The target is a pyridoxamine 5'-phosphate oxidase N-terminal domain-containing protein: MIPESHIDIFEKESFAHFATVMPDGTPQVTPVWVGHENGEYVLLNSAYGRRKVKNVQRDPKVGVSVVDPDDPYRYVSVRGEAELVDEGAREHIDELARRYLDVDEYPYHDEELGGRVIIRIPAENVVTSG

The starting antibody Fv, numbered sequentially along VH and along VL, is: VH: QVQLQESGPGLVKPSETLSLTCTVSGFGLLLYANHWVRQAPGKGLEWLGVILLGAKTKYNTPFTSRLTISVDTSKNQFSLKLSSVTAADTAVYYCARRERGGLRHWGQGTLVTVSS VL: EIVLTQSPDFQSVTPKEKVTITCRASQSLSKYLHWYQQKPDQSPKLLIKHISESLSGIPSRFSGSGSGTDFTLTINSLEAEDAATYYCQQSKKIPLTFGQGTKLEIK

The predicted pose of the binder on its target:
């Protein structure tokens, strides 16, 4: 579970650094938008065909680091095995767009080739600081 | 503290391409939505378009055939090109960045005059 | 496209008085309505975000209210430095749009 003391980091405009395993075993780390499900899961959103999704399809081992945008010494780190979830993925990226873009829905639905997908990570191995 | 600064020619001839660059100080150009807004003399604000994550763009409907917004991450810059300009494109052009609601950060603006 | 109509277009005002500026949207905006101040020869400055959320460094005499399609910017005790043009702006849908502006001048 993400502790109540740090859950707010997942409810504001934080940028998560998401780590996945490349075919050669090296990590790929990219910034992404982030949310949570009841503090029990870290939720990310991407699209099929992108490198981070291909990496998870092959090897579900992932890591996420999220620094509080208001306090650089306050952070949450989560590691685990990601699940790719199709159901609700369109609604989820709309929810993130409301937070990160101030728009009612994600503006690129009609322009993207790959289907949207939720990357769902159990919050079981959690480290907090600050 | 992030700062935005517009640069480019102040005078452009009709039918040519208006080209402006916004230089962003600080970190994280692609993490934020970056916008172009213009204001014709004595008129209101007109949103032109946005570029964000992965260089995705959206343009205001009247400009879709003439406007290109692009990014150069190595220079921490994003740019505007508006083709086939007329006197109606004379305006002060602003770059702006969204952060935590609204267009929080604005450049000082640069006047571009379209004249023979 | 969402059209924003401000009222009034222009108002001559006296210091210390309460001033209200309205913004009406052609469709419901939820919370996606923001207010900007622009003084002569300056860039716009964000005053209020998400209808009523204040920003650090903005005087407390500025407040926003409203819901649905009707929104108000209030200046509770006008100061001479508040002479400017005020814009509402919606972000609910692309394209982003601004109201036509309300110019305040001091009597």
């Amino acid at each position: 579970m993400i502790p109540e003391s740090h859950i707010d980091i997942f409810e504001k405009e934080s940028f998560a650094h998401f780590a996945t395993v490349m075919p050669d075993g090296t990590p790929q780390v990219t910034p992404v938008w982030v949310g949570h499900e009841n503090g029990e899961y870290v939720l990310l959103n991407s699209a099929y065909g992108r490198r981070k999704v291909k990496n998870v399809q092959r090897d579900p081992k992932v890591g996420v680091s999220v620094v509080d945008p208001d306090d650089p010494y306050r952070y949450v780190s989560v590691r685990g095995e990601a699940e790719l979830v199709d159901e609700g993925a369109r609604e989820h990226i709309d929810e993130l767009a409301r937070r990160y873009l101030d728009v009612d829905e994600y503006p690129y639905h009609d322009e993207e080739l790959g289907g949207r997908v939720i990357i769902r990570i159990p919050a079981e191995n959690v480290v907090t600081s600050g | 503290q992030v700062q935005l600064q517009e640069s480019g020619p102040g005078l452009v001839k009709p039918s040519e391409t208006l080209s402006l660059t916004c230089t962003v100080s600080g970190f994280g150009l692609l993490l934020y939505a970056n916008h172009w807004v213009r204001q014709a003399p004595g008129k209101g604000l007109e949103w032109l378009g946005v570029i964000l994550l992965g260089a995705k763009t959206k343009y205001n409907t009247p400009f879709t055939s003439r406007l290109t917004i692009s990014v150069d991450t190595s220079k921490n810059q994003f740019s505007l090109k508006l083709s086939s300009v007329t006197a109606a494109d004379t305006a002060v052009y602003y770059c702006a960045r969204r952060e935590r609601g609204g267009l929080r950060h604005w450049g000082q603006g640069t006047l571009v005059t379209v004249s023979s | 496209e969402i059209v924003l109509t401000q009222s009034p277009d222009f108002q001559s005002v006296t210091p210390k008085e309460k001033v209200t500026i309205t913004c009406r949207a052609s469709q419901s905006l939820s919370k996606y309505l923001h207010w900007y101040q622009q003084k002569p020869d300056q860039s716009p400055k964000l005053l209020i975000k998400h209808i009523s959320e204040s920003l650090s460094g903005i005087p407390s005499r500025f407040s926003g209210s409203g819901s649905g399609t009707d929104f108000t910017l209030t200046i509770n005790s006008l100061e001479a430095e508040d002479a400017a043009t005020y814009y509402c702006q919606q972000s609910k849908k692309i394209p982003l749009t601004f109201g036509q502006g309300t110019k305040l001048e001091i009597k």

All structures and binding outcomes here are computed predictions, and none comes from an experiment.

Problem: With the starting design as the reference, what do VH R100G, VL Y32P and VL K92F do together?

Solution: The calculation strongly disfavors them and finds no reliable binding arrangement. In the reference, VH Arg100 forms a salt bridge with target Asp70, VL Tyr32 lies against target Arg98 and Asp102 through Asp104, and VL Lys92 makes a backbone hydrogen bond with Asp104. Disturbing any of these could account for the result.

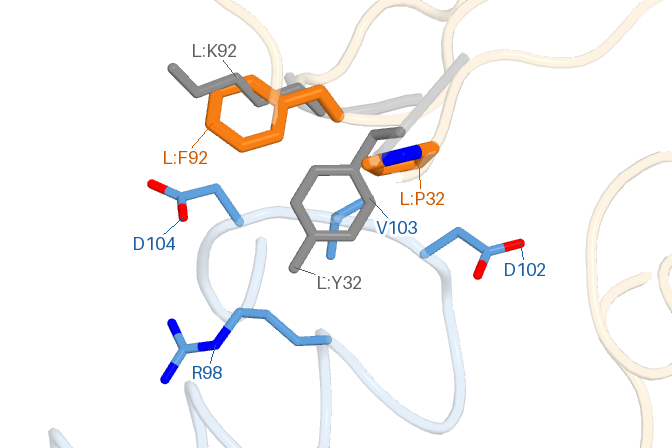
VL K92F and Y32P beside target Arg98, Asp102, Val103 and Asp104, with old side chains gray, new ones orange and target residues blue. In every panel, a dashed line is a polar contact in that particular model; the text goes by what most predictions agree on, which may be fewer bonds.

Problem: How do VH A33G, L52D and R100L fare?

Solution: Predicted binding is about unchanged, so the reference stays. VH Asp52 gives up leucine's contact with target Leu101 but hydrogen-bonds to Tyr108, while VH Gly33 loses only a marginal contact. VH Leu100 still meets target Glu13 without the Asp70 salt bridge, suggesting that this bridge is dispensable.

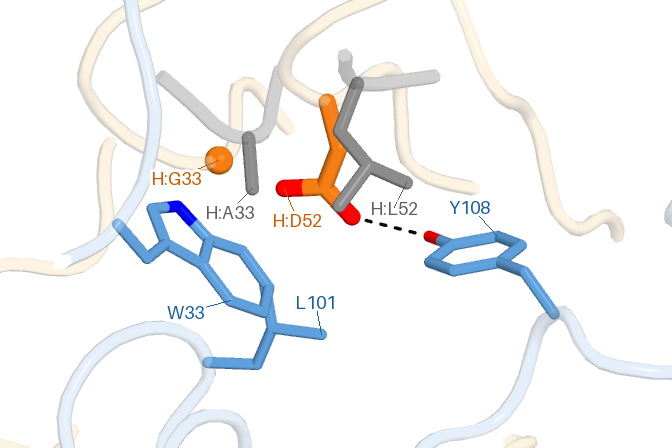
VH L52D and A33G with target Trp33, Leu101 and Tyr108.

Problem: What follows from VH G54E and R100Q with VL I94L?

Solution: This step is predicted to stabilize the complex and becomes the reference. Where glycine had no steady contact, VH Glu54 forms salt bridges with target Arg50 and Lys52. VL Leu94 rests on target Val103 and Pro107, whereas isoleucine only grazed the proline. VH Gln100 keeps the backbone hydrogen bond to target Glu13 but loses Asp70. Charge pairing and hydrophobic fit may both contribute.

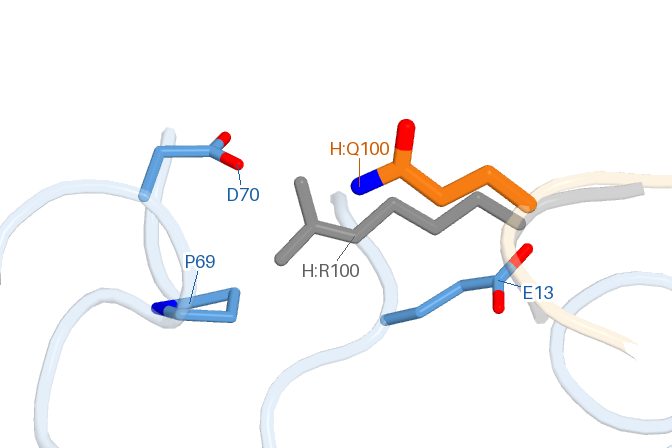
VH R100Q with target Glu13, Pro69 and Asp70.

Problem: What is the effect of VH T57L alone?

Solution: The calculation is indifferent, and threonine stays. Its backbone hydrogen bond to target Tyr108 gives way to a glancing contact from leucine, so that bond probably contributes little.

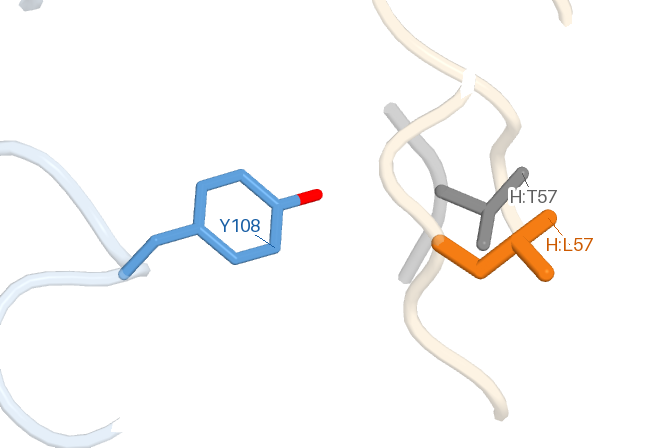
VH T57L with target Tyr108.

Problem: What happens with VH L52E and VL L94I?

Solution: By the model, this design is less likely to bind. VH Glu52 keeps contact with target Leu101 and Tyr108 and adds a hydrogen bond to the tyrosine, but burying a charge there may be costly. VL Ile94 loses target Val103, and the bridge from VH Glu54 to target Lys52 opens. Neither substitution can be singled out.

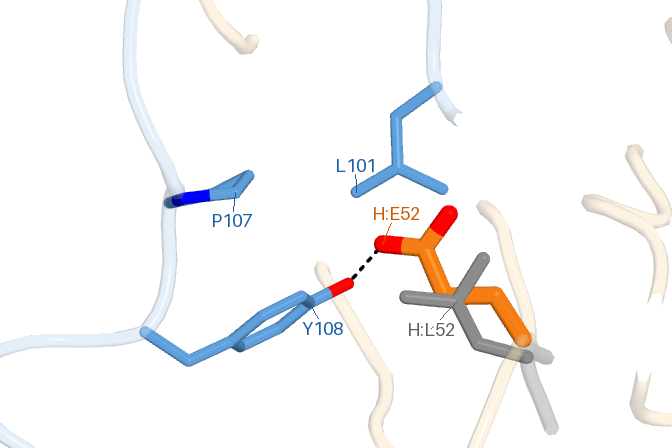
VH L52E with target Leu101, Pro107 and Tyr108.

Problem: How does VH E54Q with VL Y32W compare?

Solution: Modelled stability holds level, and neither is kept. Neutral VH Gln54 forfeits the salt bridges to target Arg50 and Lys52. The larger ring of VL Trp32 reaches target Arg98 and hydrogen-bonds to Asp104, which may offset that loss.

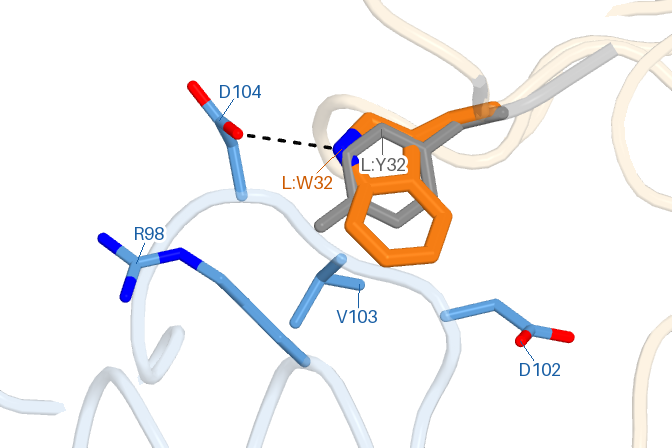
VL Y32W with target Arg98, Asp102, Val103 and Asp104.

Problem: What comes of shortening two side chains through VH L52A and R98G?

Solution: The pair is neither favored nor disfavored by the calculation, and the reference stands. VH Ala52 loses target Tyr108 and only brushes Leu101. VH Gly98 loses salt bridges to target Glu13 and Asp102 and hydrogen bonds to the backbone of target Arg99 and Tyr100. Perhaps arginine's bonds only just repay the cost of removing its charge from water.

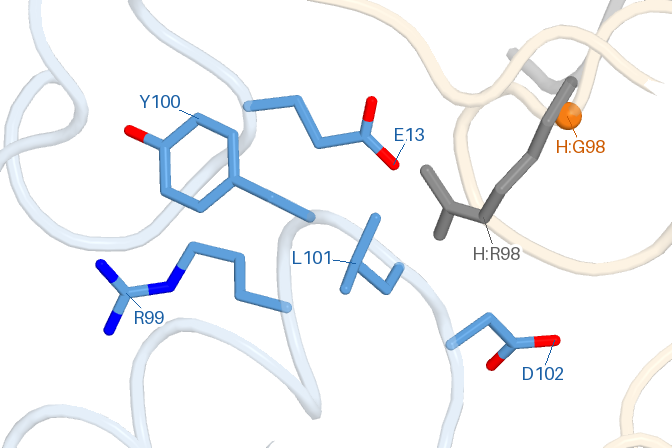
VH R98G with target Glu13, Arg99, Tyr100, Leu101 and Asp102.

Problem: Where do VH Q100L and VL S91N lead?

Solution: They are predicted to destabilize the complex greatly. Yet VH Leu100 keeps the contacts with target Glu13, and VL Asn91 those with target Asp102. The bridge from VH Glu54 to target Lys52 disappears, but it does so in neutral steps too. The contacts do not explain this drop.

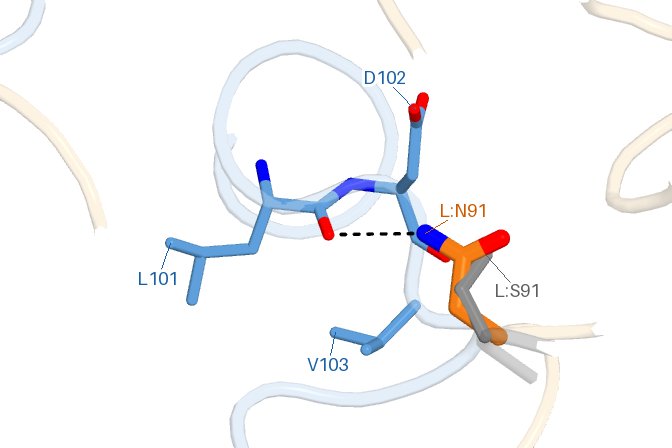
VL S91N with target Leu101, Asp102 and Val103.

Problem: What does VL H34N do?

Solution: The design is about as likely to bind, by the model, and histidine is retained. Both residues only skim target Asp102. Elsewhere, VL Ser91 gains a hydrogen bond to that aspartate, while VH Glu54 loses its bridge to target Lys52.

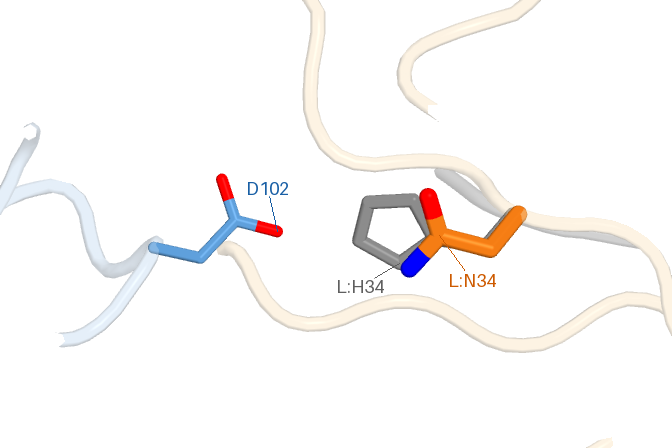
VL H34N with target Asp102.

Problem: How does the complex respond to VH Y32V and G101I?

Solution: The calculation disfavors the pair. VH Val32 sits closer to target Phe15 and VH Ile101 presses on target Asp102, where both earlier contacts were faint. However, VH Arg98 loses its salt bridge to that aspartate. A hydrophobic group may be displacing a polar partner, though the two substitutions are not separated.

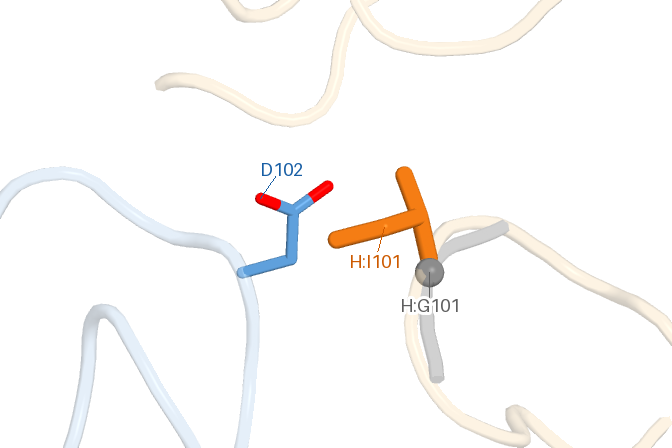
VH G101I with target Asp102.

Problem: What about VH R98V with Q100N?

Solution: This step is favored by the calculation and gives the new reference. VH Val98 replaces arginine's polar network with light contact on target Tyr100, Leu101 and Asp102. VH Asn100 keeps the backbone bond to target Glu13, and VH Leu31 gains one to target Trp33. A small neutral residue may be cheaper to bury than arginine, but either substitution could be responsible.

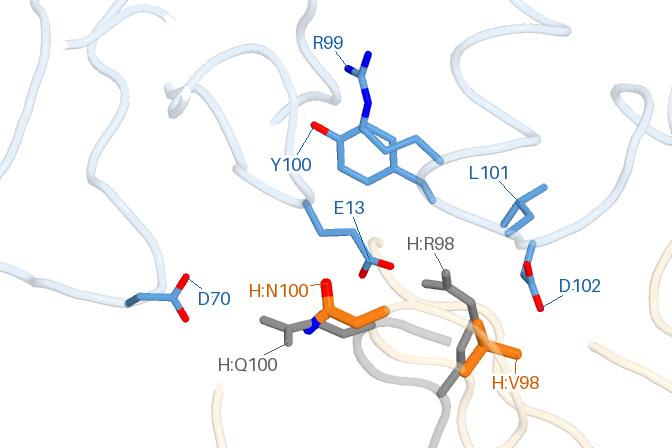
VH R98V and Q100N with target Glu13, Asp70 and Arg99 through Asp102.

Problem: What changes with VH Y32Q?

Solution: The model makes binding more likely, and the substitution joins the reference. Glutamine lies against target Phe15 as tyrosine did, but its neighbors shift: VH Phe27 gains target Pro69, and VH Leu53 moves from target Trp33 to Phe15 and Pro31. The slimmer side chain plausibly lets these loops settle, although VH Leu31 loses its new hydrogen bond.

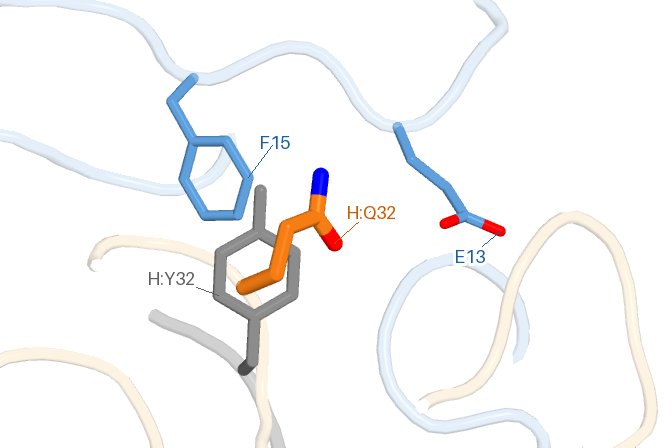
VH Y32Q with target Glu13 and Phe15.

Problem: How does VH G102S fare?

Solution: It is predicted to destabilize the complex. Glycine's backbone hydrogen-bonds to target Asp102, whereas serine hardly reaches it, and VH Phe27 loses target Pro69. The loop may need a conformation or a close approach that glycine allows.

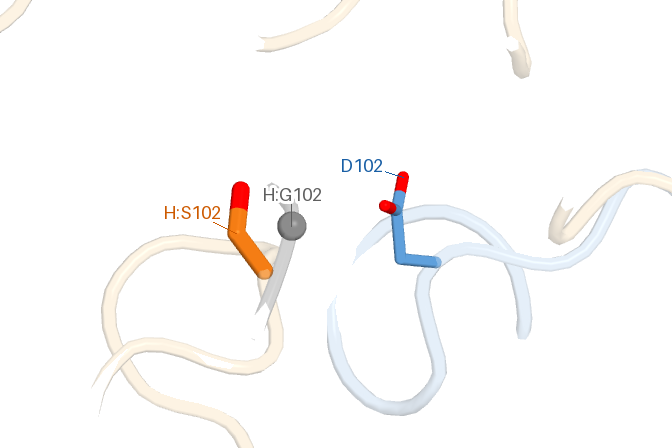
VH G102S with target Asp102.

Problem: What results from VH A33G, K56L and G101H?

Solution: Binding becomes far less likely, by the model. VH Leu56 stays on target Tyr108 and escapes the like charge of Arg50, but loses the salt bridge to Glu112. VH His101 adds a hydrogen bond to target Asp102, while VH Gly33, like alanine, only grazes target Leu101. Several hydrophobic contacts elsewhere vanish. The lost bridge and crowding near Asp102 are both possible causes.

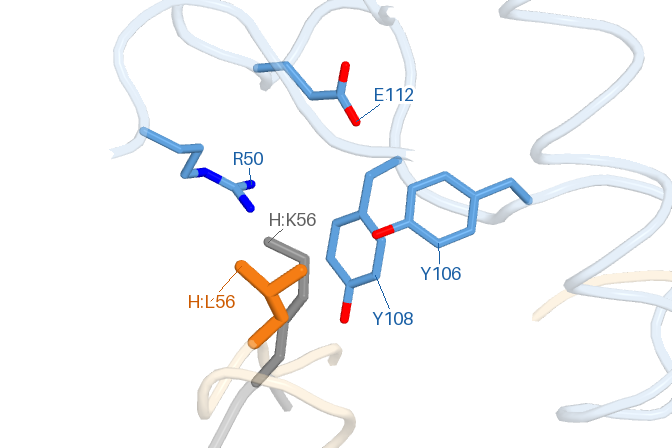
VH K56L with target Arg50, Tyr106, Tyr108 and Glu112.

Problem: What do VH L53P and G102R do alongside VL S91E?

Solution: They are heavily disfavored, and the calculation cannot place the antibody with confidence. In the reference, VH Leu53 covers target Phe15, Pro31 and Val32, while VH Gly102 and VL Ser91 hydrogen-bond to target Asp102. Proline could distort its loop, arginine could crowd the aspartate, and glutamate could repel it.

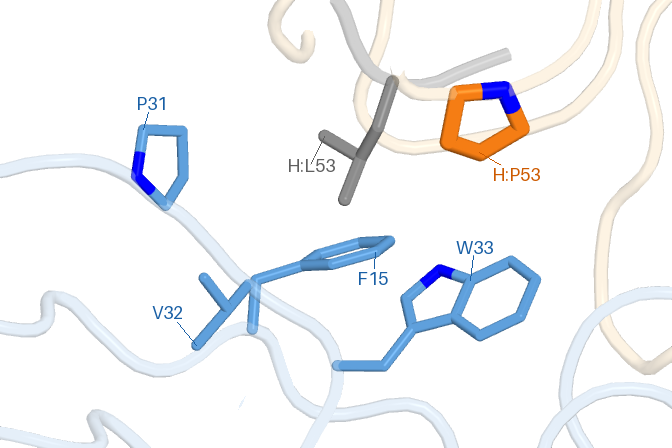
VH L53P with target Phe15, Pro31, Val32 and Trp33.

Problem: How do VH L53H, K56N and G102Y compare?

Solution: The model predicts a large destabilization, with no dependable structure from which to read new contacts. The step removes a hydrophobic leucine, the lysine paired with target Glu112 and the glycine beside target Asp102, so the cause remains open.

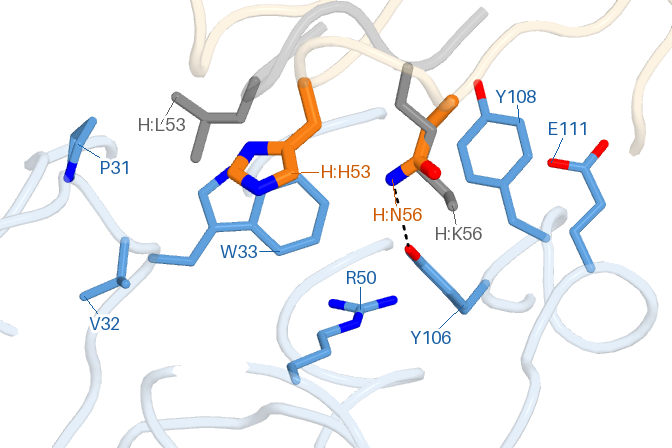
VH K56N and L53H with target Pro31, Val32, Trp33, Arg50, Tyr106, Tyr108 and Glu111.

Problem: What does VL S91N do on its own?

Solution: The calculation strongly disfavors it. Asparagine keeps serine's hydrogen bonds to target Asp102 and presses more closely on it, while VH Leu53 loses target Phe15 and Val32. Extra bulk in a tight site may shift the antibody, which could also explain the earlier drop when this substitution accompanied VH Q100L.

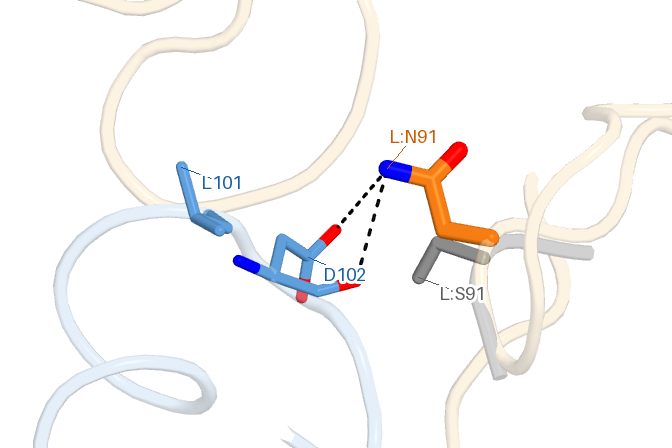
VL S91N with target Leu101 and Asp102.

The best design carries VH Y32Q, G54E, R98V and R100N with VL I94L. By the model it is far more likely to bind than the start, and its interface is confidently predicted. Its sequence is: VH: QVQLQESGPGLVKPSETLSLTCTVSGFGLLLQANHWVRQAPGKGLEWLGVILLEAKTKYNTPFTSRLTISVDTSKNQFSLKLSSVTAADTAVYYCARVENGGLRHWGQGTLVTVSS VL: EIVLTQSPDFQSVTPKEKVTITCRASQSLSKYLHWYQQKPDQSPKLLIKHISESLSGIPSRFSGSGSGTDFTLTINSLEAEDAATYYCQQSKKLPLTFGQGTKLEIK

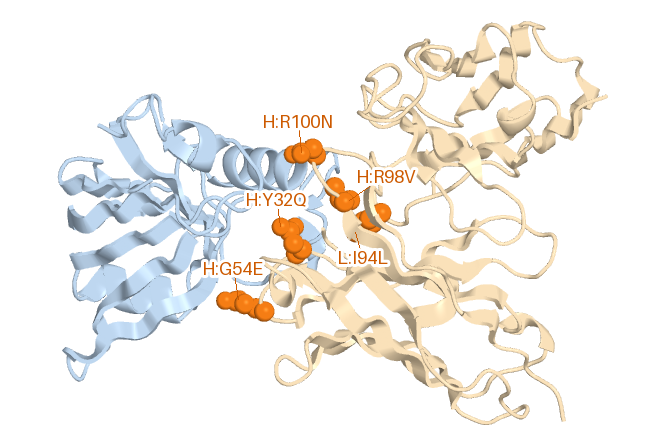
The final complex, with the target pale blue, the binder pale orange and side chains that differ from the start as orange spheres.

The predictions favor a snug polar setting for target Asp102, supplied by VL His34, His50 and Ser91 and the backbone of VH Gly102. Keep that serine and glycine, since even modest enlargement of either is disfavored. Bulk at VH Gly101 is also suspect, though tested only in combinations. Alongside, the favored designs have an aromatic residue at VL position 32, a backbone bond from VL Lys92 to target Asp104, and VL Leu94 against target Val103 and Pro107.

Target Phe15 and Pro31 take hydrophobic partners in VH Leu31 and Leu53, with glutamine favored over tyrosine at VH position 32. Around target Tyr108, VH Leu52 provides packing, and VH Glu54, Lys56 and Lys58 complement target Lys52, Glu112 and Glu111, respectively. At VH positions 98 and 100, the predictions favor valine and asparagine together, preserving the backbone bond to target Glu13 without either starting arginine. Avoid adding bulk merely to gain contacts, especially beside target Asp102.